Shaping a nanobody against an actinomycete DNA-binding protein

The starting design is a nanobody with this sequence: QVQLVESGGGLVQSGDSLRLSCTASGRDFGEFSFGWYRQAPGKRRELVADISSDGTTAYADSVKGRFTISRDNTKDTVYLQMNSLKPEDTAVYYCNARHDDEFDDYWGKGTQVTVSS

Its target is a DNA-binding protein from Actinomycetes: MGSLNVGNLGEYLREQRRNAQLTLRQLADAAGVSNPYLSQIERGLRKPSAEILQQLAKALRISAETLYVQAGILDERSREEAEVRSAILSDPSITERQKQILLEIYDSFRRENGSSRTSGTKDDNNGSKPSG

Computed backbone of the complex, before any changes:
């Protein structure tokens, strides 16, 4: 066995795929991506989105958090979002449909709050308040 | 089953060029992705250049601009053109083949490249 290089997401994914005894085609099919795309991820040519990592983690039967940590690519927003998503997805007291609805609501609120955050920034100078 | 045979290695001087070839036999060459790896003494094997079945290429940073991988599906052969060789490029170079429907990779036996200063 070659030594594991923990700084390379693609190599980690390939090793996990081989350990699960999945061909590249089988994992690509299960994750809903094309064969060339998955091959490029494994070779380090493409950096997958958090959503693709989640699909890959499901197909490999490992946690998405493990892949995010292995990738070393999380910024604070992606990590925070992944933690919330993981908590919702791992809750055994609600159905898969209910989990999906919660994730859609969460995404909607994050987009809403992100949009409003860019509009007003500064100002101290009194000019931003209307008279009246 | 697939057999990979590398050729084109040898002893050259710093600044020289070499062209490595990897000939595949046994199955549909066009379905495979290929990579060139190298292993210097005391180091682990590392990816040098890669070409997918659709022709997309990638290179290690240490060889970008100097090495070019290509494939000729009519001759079932993958090439590595190595220009501006440096002593640091000295290694055994291995051809690797991967198929989307197989678990294990195929590897050649390697060809030695030695670059003297």
């Amino acid at each position: 066995m070659g030594s594991l290089n923990v700084g390379n997401l693609g190599e980690y994914l390939r090793e996990q795929r081989r350990n699960a005894q999945l061909t590249l085609r089988q994992l690509a099919d299960a994750a809903g991506v094309s064969n060339p795309y998955l091959s490029q991820i494994e070779r380090g040519l493409r950096k997958p989105s958090a959503e693709i990592l989640q699909q890959l983690a499901k197909a490999l039967r490992i946690s998405a958090e493990t892949l995010y940590v292995q990738a070393g690519i999380l910024d604070e927003r992606s990590r925070e979002e992944a933690e919330v998503r993981s908590a919702i997805l791992s809750d055994p007291s609600i159905t898969e449909r209910q989990k999906q609805i919660l994730l859609e609501i969460y995404d909607s609120f994050r987009r809403e709050n992100g949009s409003s955050r860019t509009s007003g920034t500064k100002d101290d100078n009194n000019g931003s308040k209307p008279s009246g | 089953q697939v057999q990979l045979v590398e050729s084109g290695g040898g002893l050259v001087q710093s600044g020289d060029s070499l062209r490595l070839s990897c000939t595949a036999s046994g199955r549909d060459f066009g379905e495979f992705s290929f990579g060139w790896y190298r292993q210097a003494p005391g180091k682990r094997r590392e990816l040098v250049a890669d070409i997918s079945s659709d022709g997309t290429t990638a290179y290690a940073d240490s060889v970008k601009g100097r090495f070019t991988i290509s494939r000729d599906n009519t001759k079932d052969t993958v090439y590595l053109q190595m220009n501006s060789l440096k002593p640091e490029d000295t290694a055994v170079y291995y051809c690797n083949a991967r198929h989307d429907d197989e678990f294990d990779d195929y590897w050649g036996k390697g060809t030695q490249v030695t670059v003297s200063s």

Numbering runs sequentially along each chain, without an antibody scheme. The binder's CDR3 loop lies across an arginine-rich surface, where its Asp101, Asp104 and Asp105 form salt bridges with target Arg25, Arg18 and Arg14, respectively. In CDR2, binder Asp50 pairs with target Arg43. All structures and outcomes here are computed, so each change in binding is a prediction rather than a measurement.

1. What happens with Glu102 to Lys and Phe103 to Leu in CDR3? Glu102 grazes target Arg17 and Thr23, while Phe103 rests on target Gln21, Leu22 and Thr23. Predicted binding is improved, and this variant becomes the baseline. Leu103 keeps a backbone hydrogen bond to target Arg18 and lies against that residue and Gln21. Lys102 hardly makes contact, so leucine's fit may matter more, though neither edit is tested alone.

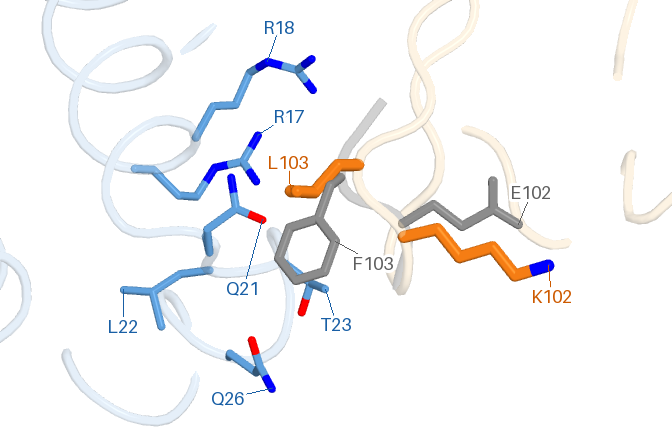
Phe103 to Leu and Glu102 to Lys, with old side chains gray, new ones orange, and target residues including Arg18, Gln21 and Thr23 blue. Dashes in these pictures mark polar contacts in a single prediction; some don't hold up in repeat predictions, and the text doesn't count them.

2. Suppose we combine Asp50 to Phe, Asp100 to Val and Asp105 to Trp? Asp50 and Asp105 pair with target Arg43 and Arg14, and Asp100 bonds backbone to backbone with target Leu24 and Arg25. The variant ranks far worse, and no reliable complex emerges. Removing these acids may leave binder Arg98, which lies near target Arg14 and Arg43, facing uncompensated repulsion.

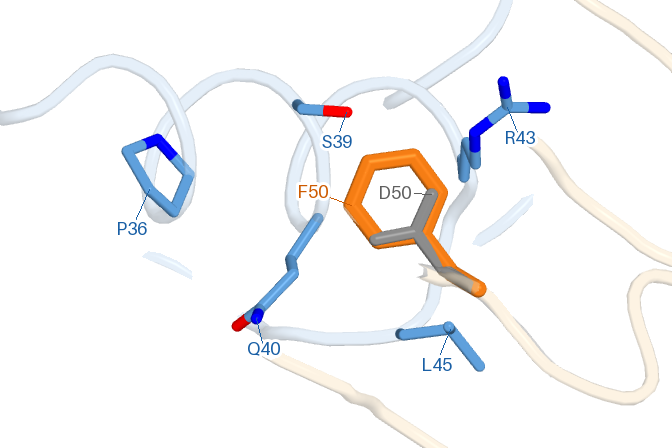
Asp50 to Phe, overlaid on the baseline pose near target Gln40, Arg43 and Leu45.

3. What if Asp50 to Phe and Asp100 to Val come with Arg98 to Glu, replacing the CDR3 residue beside target Arg14 and Arg43? The modelled interaction gets stronger, and all three edits carry forward. Glu98 forms salt bridges with target Arg14 and Arg17, despite nearby Glu42. Phe50 covers target Ser39, Gln40, Arg43 and Leu45, while Val100 keeps the backbone bonds and meets target Arg25 and Asn35. Turning repulsion into attraction plausibly lets this packing pay off.

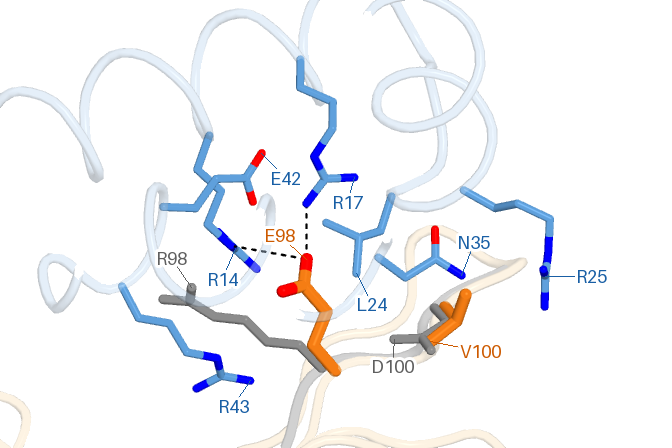
Arg98 to Glu and Asp100 to Val among target Arg14, Arg17, Arg25 and Asn35.

4. How does Glu98 to Gln fare, given the glutamate's pairing with target Arg14 and Arg17? Predicted affinity is lower. Gln98 hydrogen bonds to target Ser39, but the salt bridges are gone. Because the side chains are similar in size, charge is the likely difference.

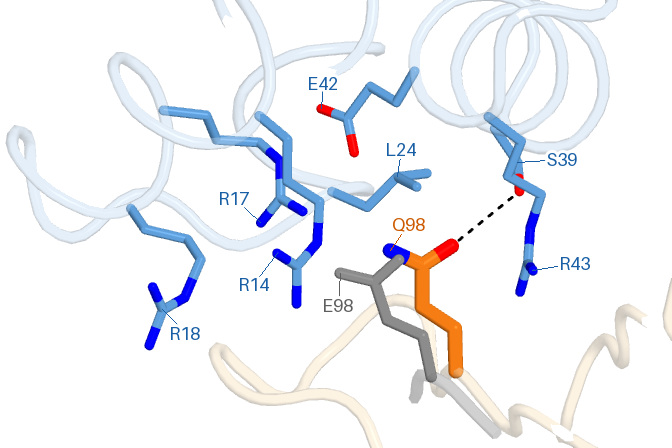
Glu98 to Gln near target Arg14, Arg17 and Ser39.

5. What follows from Phe34 to Tyr in CDR1, Asp54 to Arg in CDR2 and Asp105 to Asn? Phe34 and Asp54 only brush target Arg43 and Pro36, while Asp105 pairs with target Arg14. Predicted binding is greatly reduced, with no dependable placement. A more positive binder may suit this basic surface poorly.

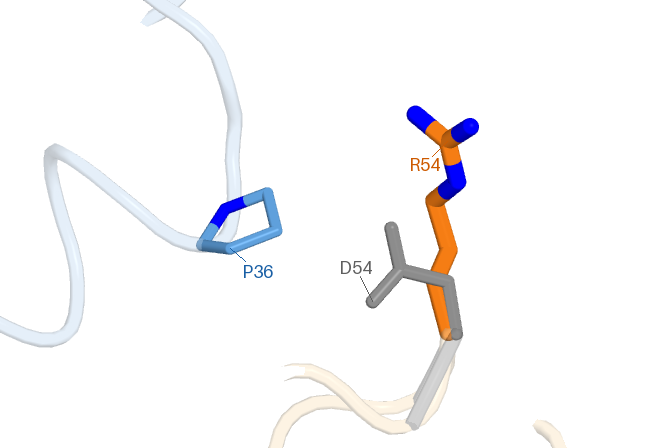
Asp54 to Arg, overlaid on the baseline pose beside target Pro36.

6. What about Thr56 to Ile, Asn96 to Tyr and Glu98 to Tyr? Thr56 in CDR2 touches target Pro36, Asn96 in CDR3 hydrogen bonds to target Arg43, and Glu98 pairs with target Arg14 and Arg17. The calculation strongly disfavors this variant and cannot settle its position. Lost charge and crowding by the rings are both possible causes.

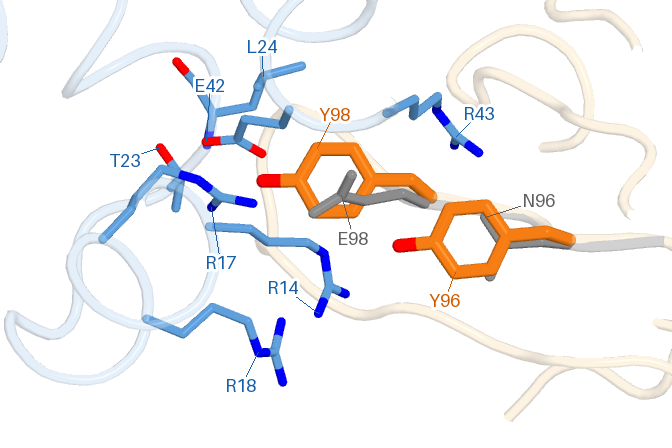
Glu98 to Tyr and Asn96 to Tyr, overlaid on the baseline pose near target Arg14, Arg17 and Arg43.

7. Where do Ser33 to Trp, Lys102 to Thr and Leu103 to Glu lead? Ser33 in CDR1 hydrogen bonds to target Arg43, Lys102 skims target Thr23, and Leu103 contacts target Arg18 and Gln21. The variant ranks far worse. Without a trustworthy model of the complex, contacts cannot tell us which edit is responsible.

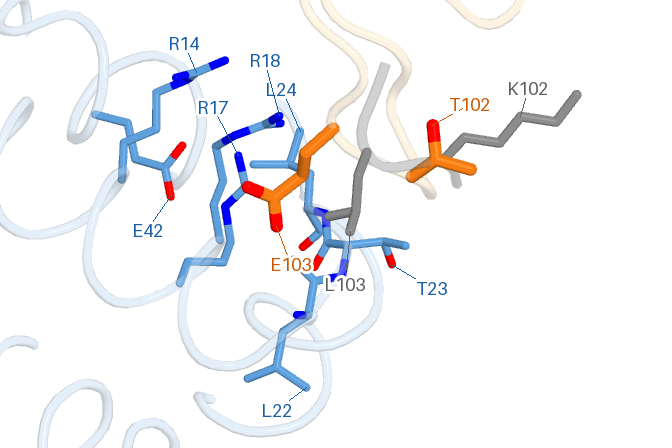
Leu103 to Glu and Lys102 to Thr, overlaid on the baseline pose near target Arg17, Arg18 and Thr23.

8. What do Asn96 to Trp and Val100 to Trp do? Asn96 bonds to target Arg43, and Val100 sits against target Arg25 and Asn35. The modelled interaction gets weaker. The tryptophans touch those same partners, but binder positions 96 and 33 lose their hydrogen bonds to target Arg43. Extra bulk apparently fails to repay that loss.

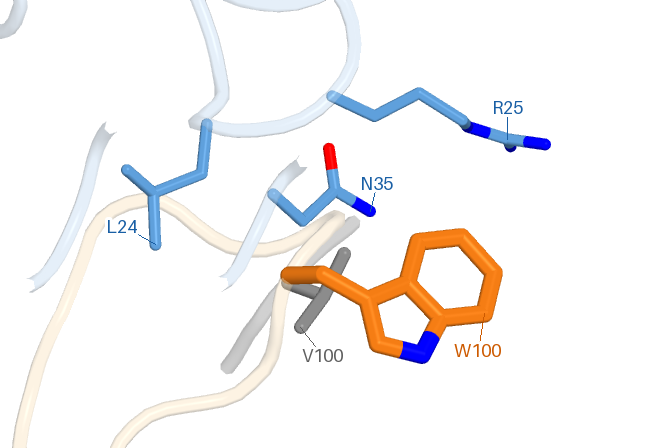
Val100 to Trp beside target Leu24, Arg25 and Asn35.

9. And Ser52 to Arg alone, where CDR2 rests on target Pro36? Predicted affinity is much lower, and the binder's placement becomes uncertain. A long, positive side chain probably fits poorly where a small one sits close to the proline.

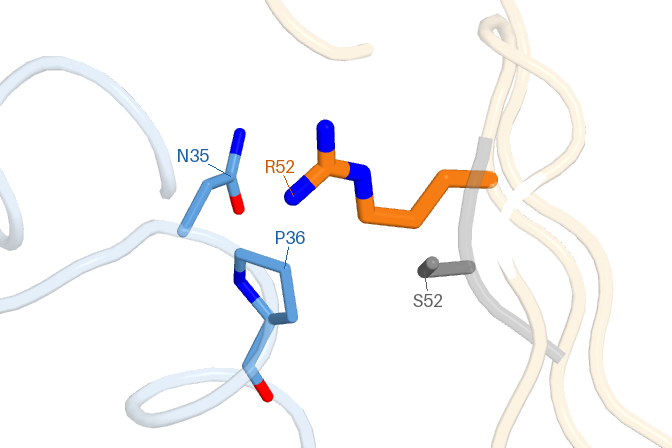
Ser52 to Arg near target Asn35 and Pro36.

10. What would you expect from Phe50 to Tyr with Leu103 to Ser? Phe50 covers the patch around target Arg43, and Leu103 leans on target Gln21. Predicted binding is reduced. Tyr50 keeps the same partners, while Ser103 loses the packing and shifts its backbone bond from target Arg18 to Arg17. Losing leucine's surface may be the cost, though the tyrosine hydroxyl could contribute.

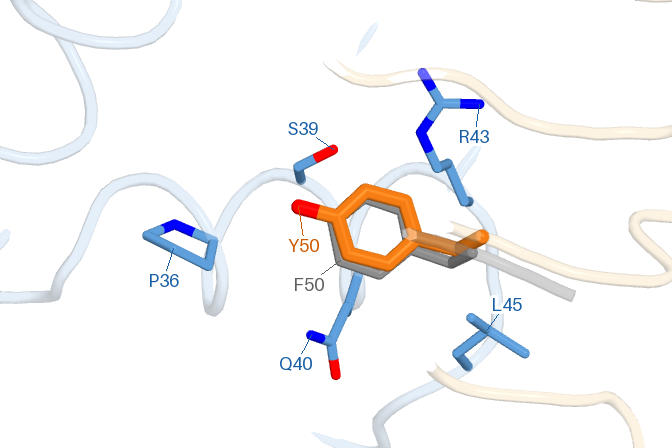
Phe50 to Tyr among target Ser39, Gln40, Arg43 and Leu45.

11. What of Leu103 to Tyr by itself, at the contact with target Arg18 and Gln21? This variant is heavily disfavored by the calculation. Tyr103 touches target Gln21 and Thr23 but loses the backbone bond to Arg18, and binder Glu98 parts from target Arg17. The larger side chain seems to displace the loop.

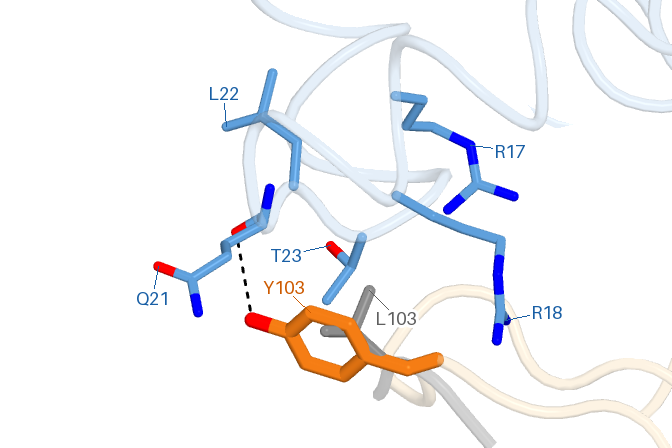
Leu103 to Tyr near target Arg18, Gln21 and Thr23.

12. How do Phe34 to Trp, Phe50 to Ile and Asp54 to Tyr play out? Phe50 spans target Ser39, Gln40, Arg43 and Leu45, while the others scarcely reach the target. The modelled interaction gets far weaker, with no convincing arrangement. Losing the ring at 50 is a plausible cause, but so is bulk added elsewhere.

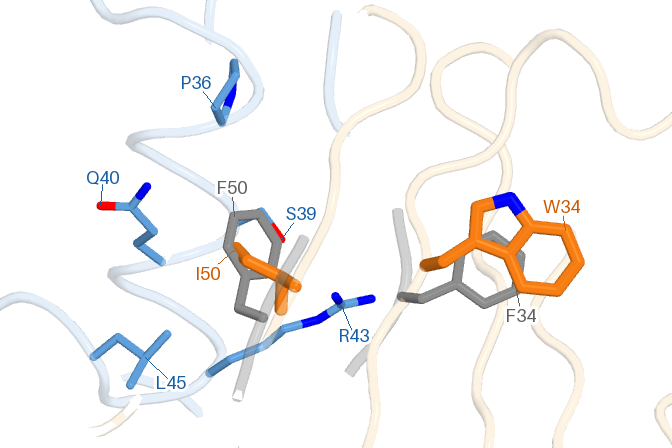
Phe50 to Ile and Phe34 to Trp, with target Ser39, Arg43 and Leu45.

13. What comes of Tyr59 to Trp, Val100 to Thr and Leu103 to Pro? Tyr59 in CDR2 grazes target Leu45, Val100 meets target Arg25 and Asn35, and Leu103 bonds to target Arg18. Predicted binding is sharply reduced. Trp59 stays peripheral, Thr100 leaves target Asn35, and Pro103 loses its backbone bond and packing. Proline, rigid and lacking an amide hydrogen, may distort the loop.

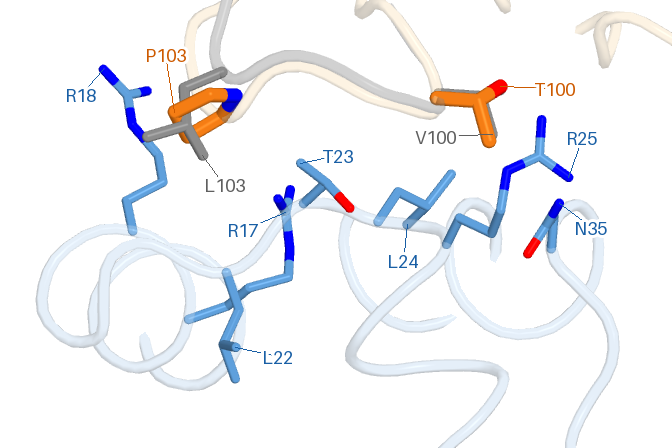
Val100 to Thr and Leu103 to Pro near target Arg18, Arg25 and Asn35.

14. Asp101 forms a salt bridge with target Arg25 and Leu103 touches target Gln21, so what follows from Asp101 to Gly with Leu103 to Ile? Predicted binding is essentially unchanged, and the baseline stays. The bridge disappears, while Ile103 lies against target Arg18, Gln21 and Thr23. Either the bridge contributes little or the new packing offsets its loss.

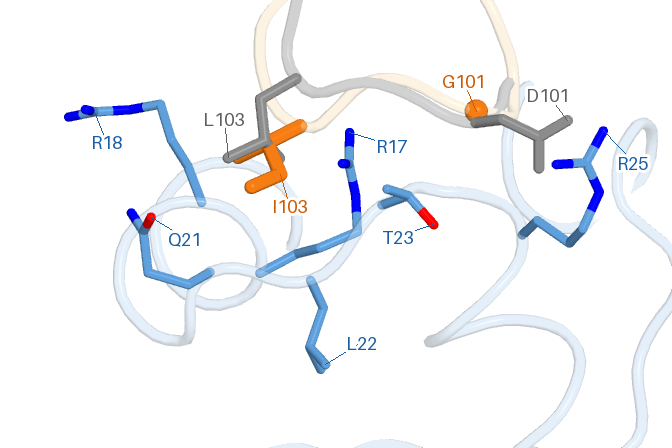
Leu103 to Ile and Asp101 to Gly near target Arg18, Gln21 and Arg25.

15. What happens with Ser33 to Tyr, replacing a hydrogen bond partner of target Arg43? Predicted affinity is higher, and Tyr33 joins the baseline. It gives up that bond but settles against target Leu24, Asn35, Pro36 and Ser39. This single edit suggests that broad packing here outweighs the small polar contact.

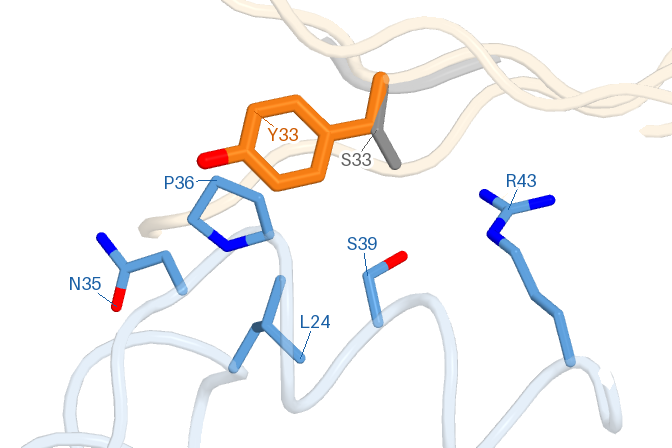
Ser33 to Tyr among target Leu24, Asn35, Pro36 and Ser39.

16. How about Lys102 to Glu, Asp104 to Gly and Asp105 to Trp? The first two residues only skim target Thr23 and Arg18, while Asp105 pairs with target Arg14. The variant ranks better and becomes the baseline. Glu102 and Gly104 remain marginal, and Trp105 lies against target Arg14 and Arg43. Aromatic rings can stack on arginine, which may explain the gain, though no edit is isolated. Unlike in variant 2, Trp105 now has Glu98 to help balance those charges.

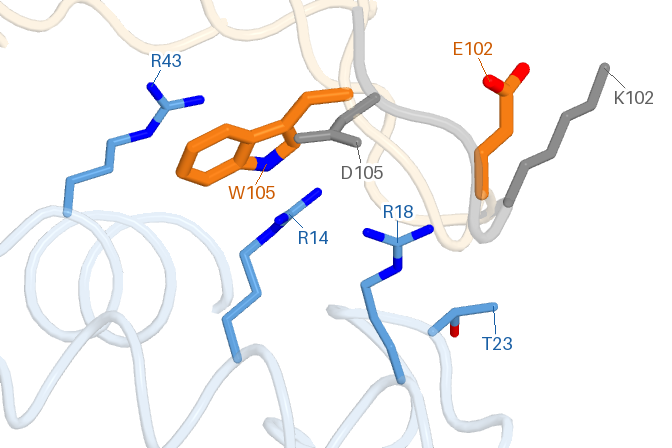
Asp105 to Trp and Lys102 to Glu near target Arg14, Thr23 and Arg43.

17. What results from Tyr33 to Ser, Val100 to Asp and Leu103 to Ile? Tyr33 and Val100 both touch target Leu24 and Asn35, and Leu103 lines target Gln21 through Thr23. The calculation disfavors the variant. Asp100 gains a salt bridge to target Arg25 and Ile103 still packs, but Ser33 has no lasting contact. Losing the tyrosine likely contributes, given its effect alone.

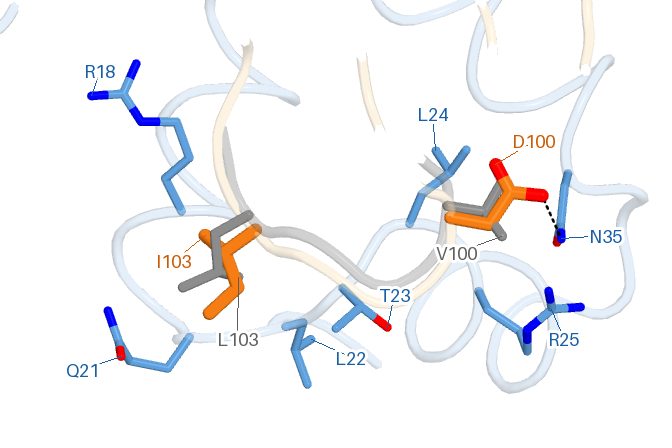
Leu103 to Ile and Val100 to Asp near target Gln21, Arg25 and Asn35.

18. What about Phe50 to Asp, Glu98 to Leu and Gly104 to Pro? Phe50 covers the patch around target Arg43, Glu98 now bonds with target Ser39 and Arg43, and Gly104 brushes target Arg18. Predicted affinity is far lower. Asp50 pairs with target Arg43 but loses the wider patch, Leu98 hardly engages, and Pro104 has no stable contact. The restored salt bridge probably cannot replace both the ring and the glutamate.

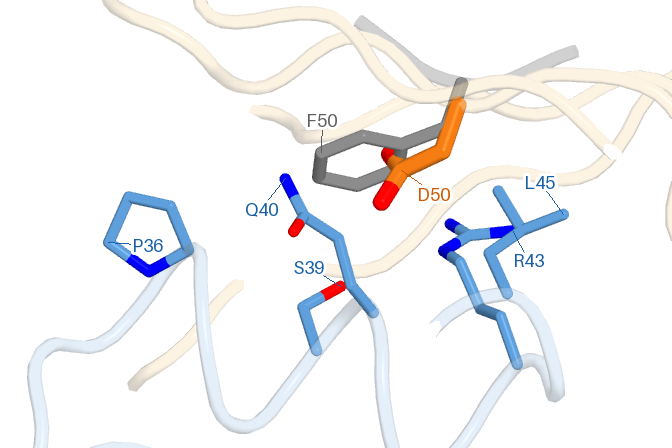
Phe50 to Asp among target Ser39, Gln40, Arg43 and Leu45.

The best design is variant 16, which ranks far better than the start and differs from it at Tyr33, Phe50, Glu98, Val100, Leu103, Gly104 and Trp105. Its sequence is: QVQLVESGGGLVQSGDSLRLSCTASGRDFGEFYFGWYRQAPGKRRELVAFISSDGTTAYADSVKGRFTISRDNTKDTVYLQMNSLKPEDTAVYYCNAEHVDELGWYWGKGTQVTVSS

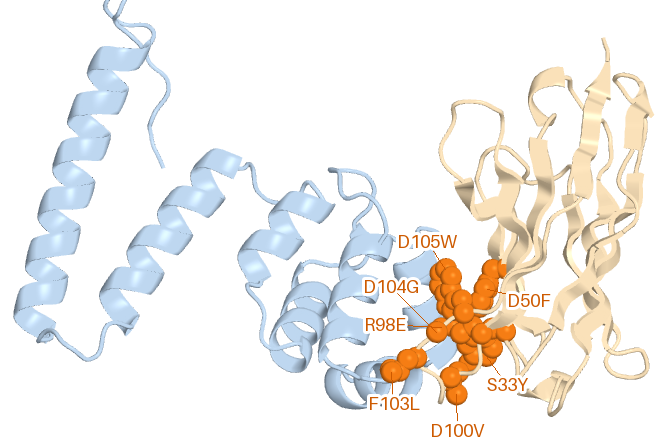
The whole final complex, with the target pale blue, the binder pale orange and side chains that differ from the start as orange spheres.

What does this target want from a binder? The predictions favor aromatic packing around a well-placed acid. Binder Tyr33 covers target Leu24 and Pro36, Phe50 covers the patch from target Ser39 to Leu45, and Trp105 meets target Arg14 and Arg43. Glu98 supplies negative charge among the arginines, while binder Asn96 and framework Tyr37 hydrogen bond to target Arg43. Along CDR3, the predictions favor moderate aliphatic side chains at 100 and 103, with their backbone bonds to target Leu24, Arg25 and Arg18 intact. They disfavor neutralizing binder position 98, arginine at 52 and tyrosine at 103. Proline at 103 and large rings at 96 also look worth avoiding, though that evidence comes only from combined edits.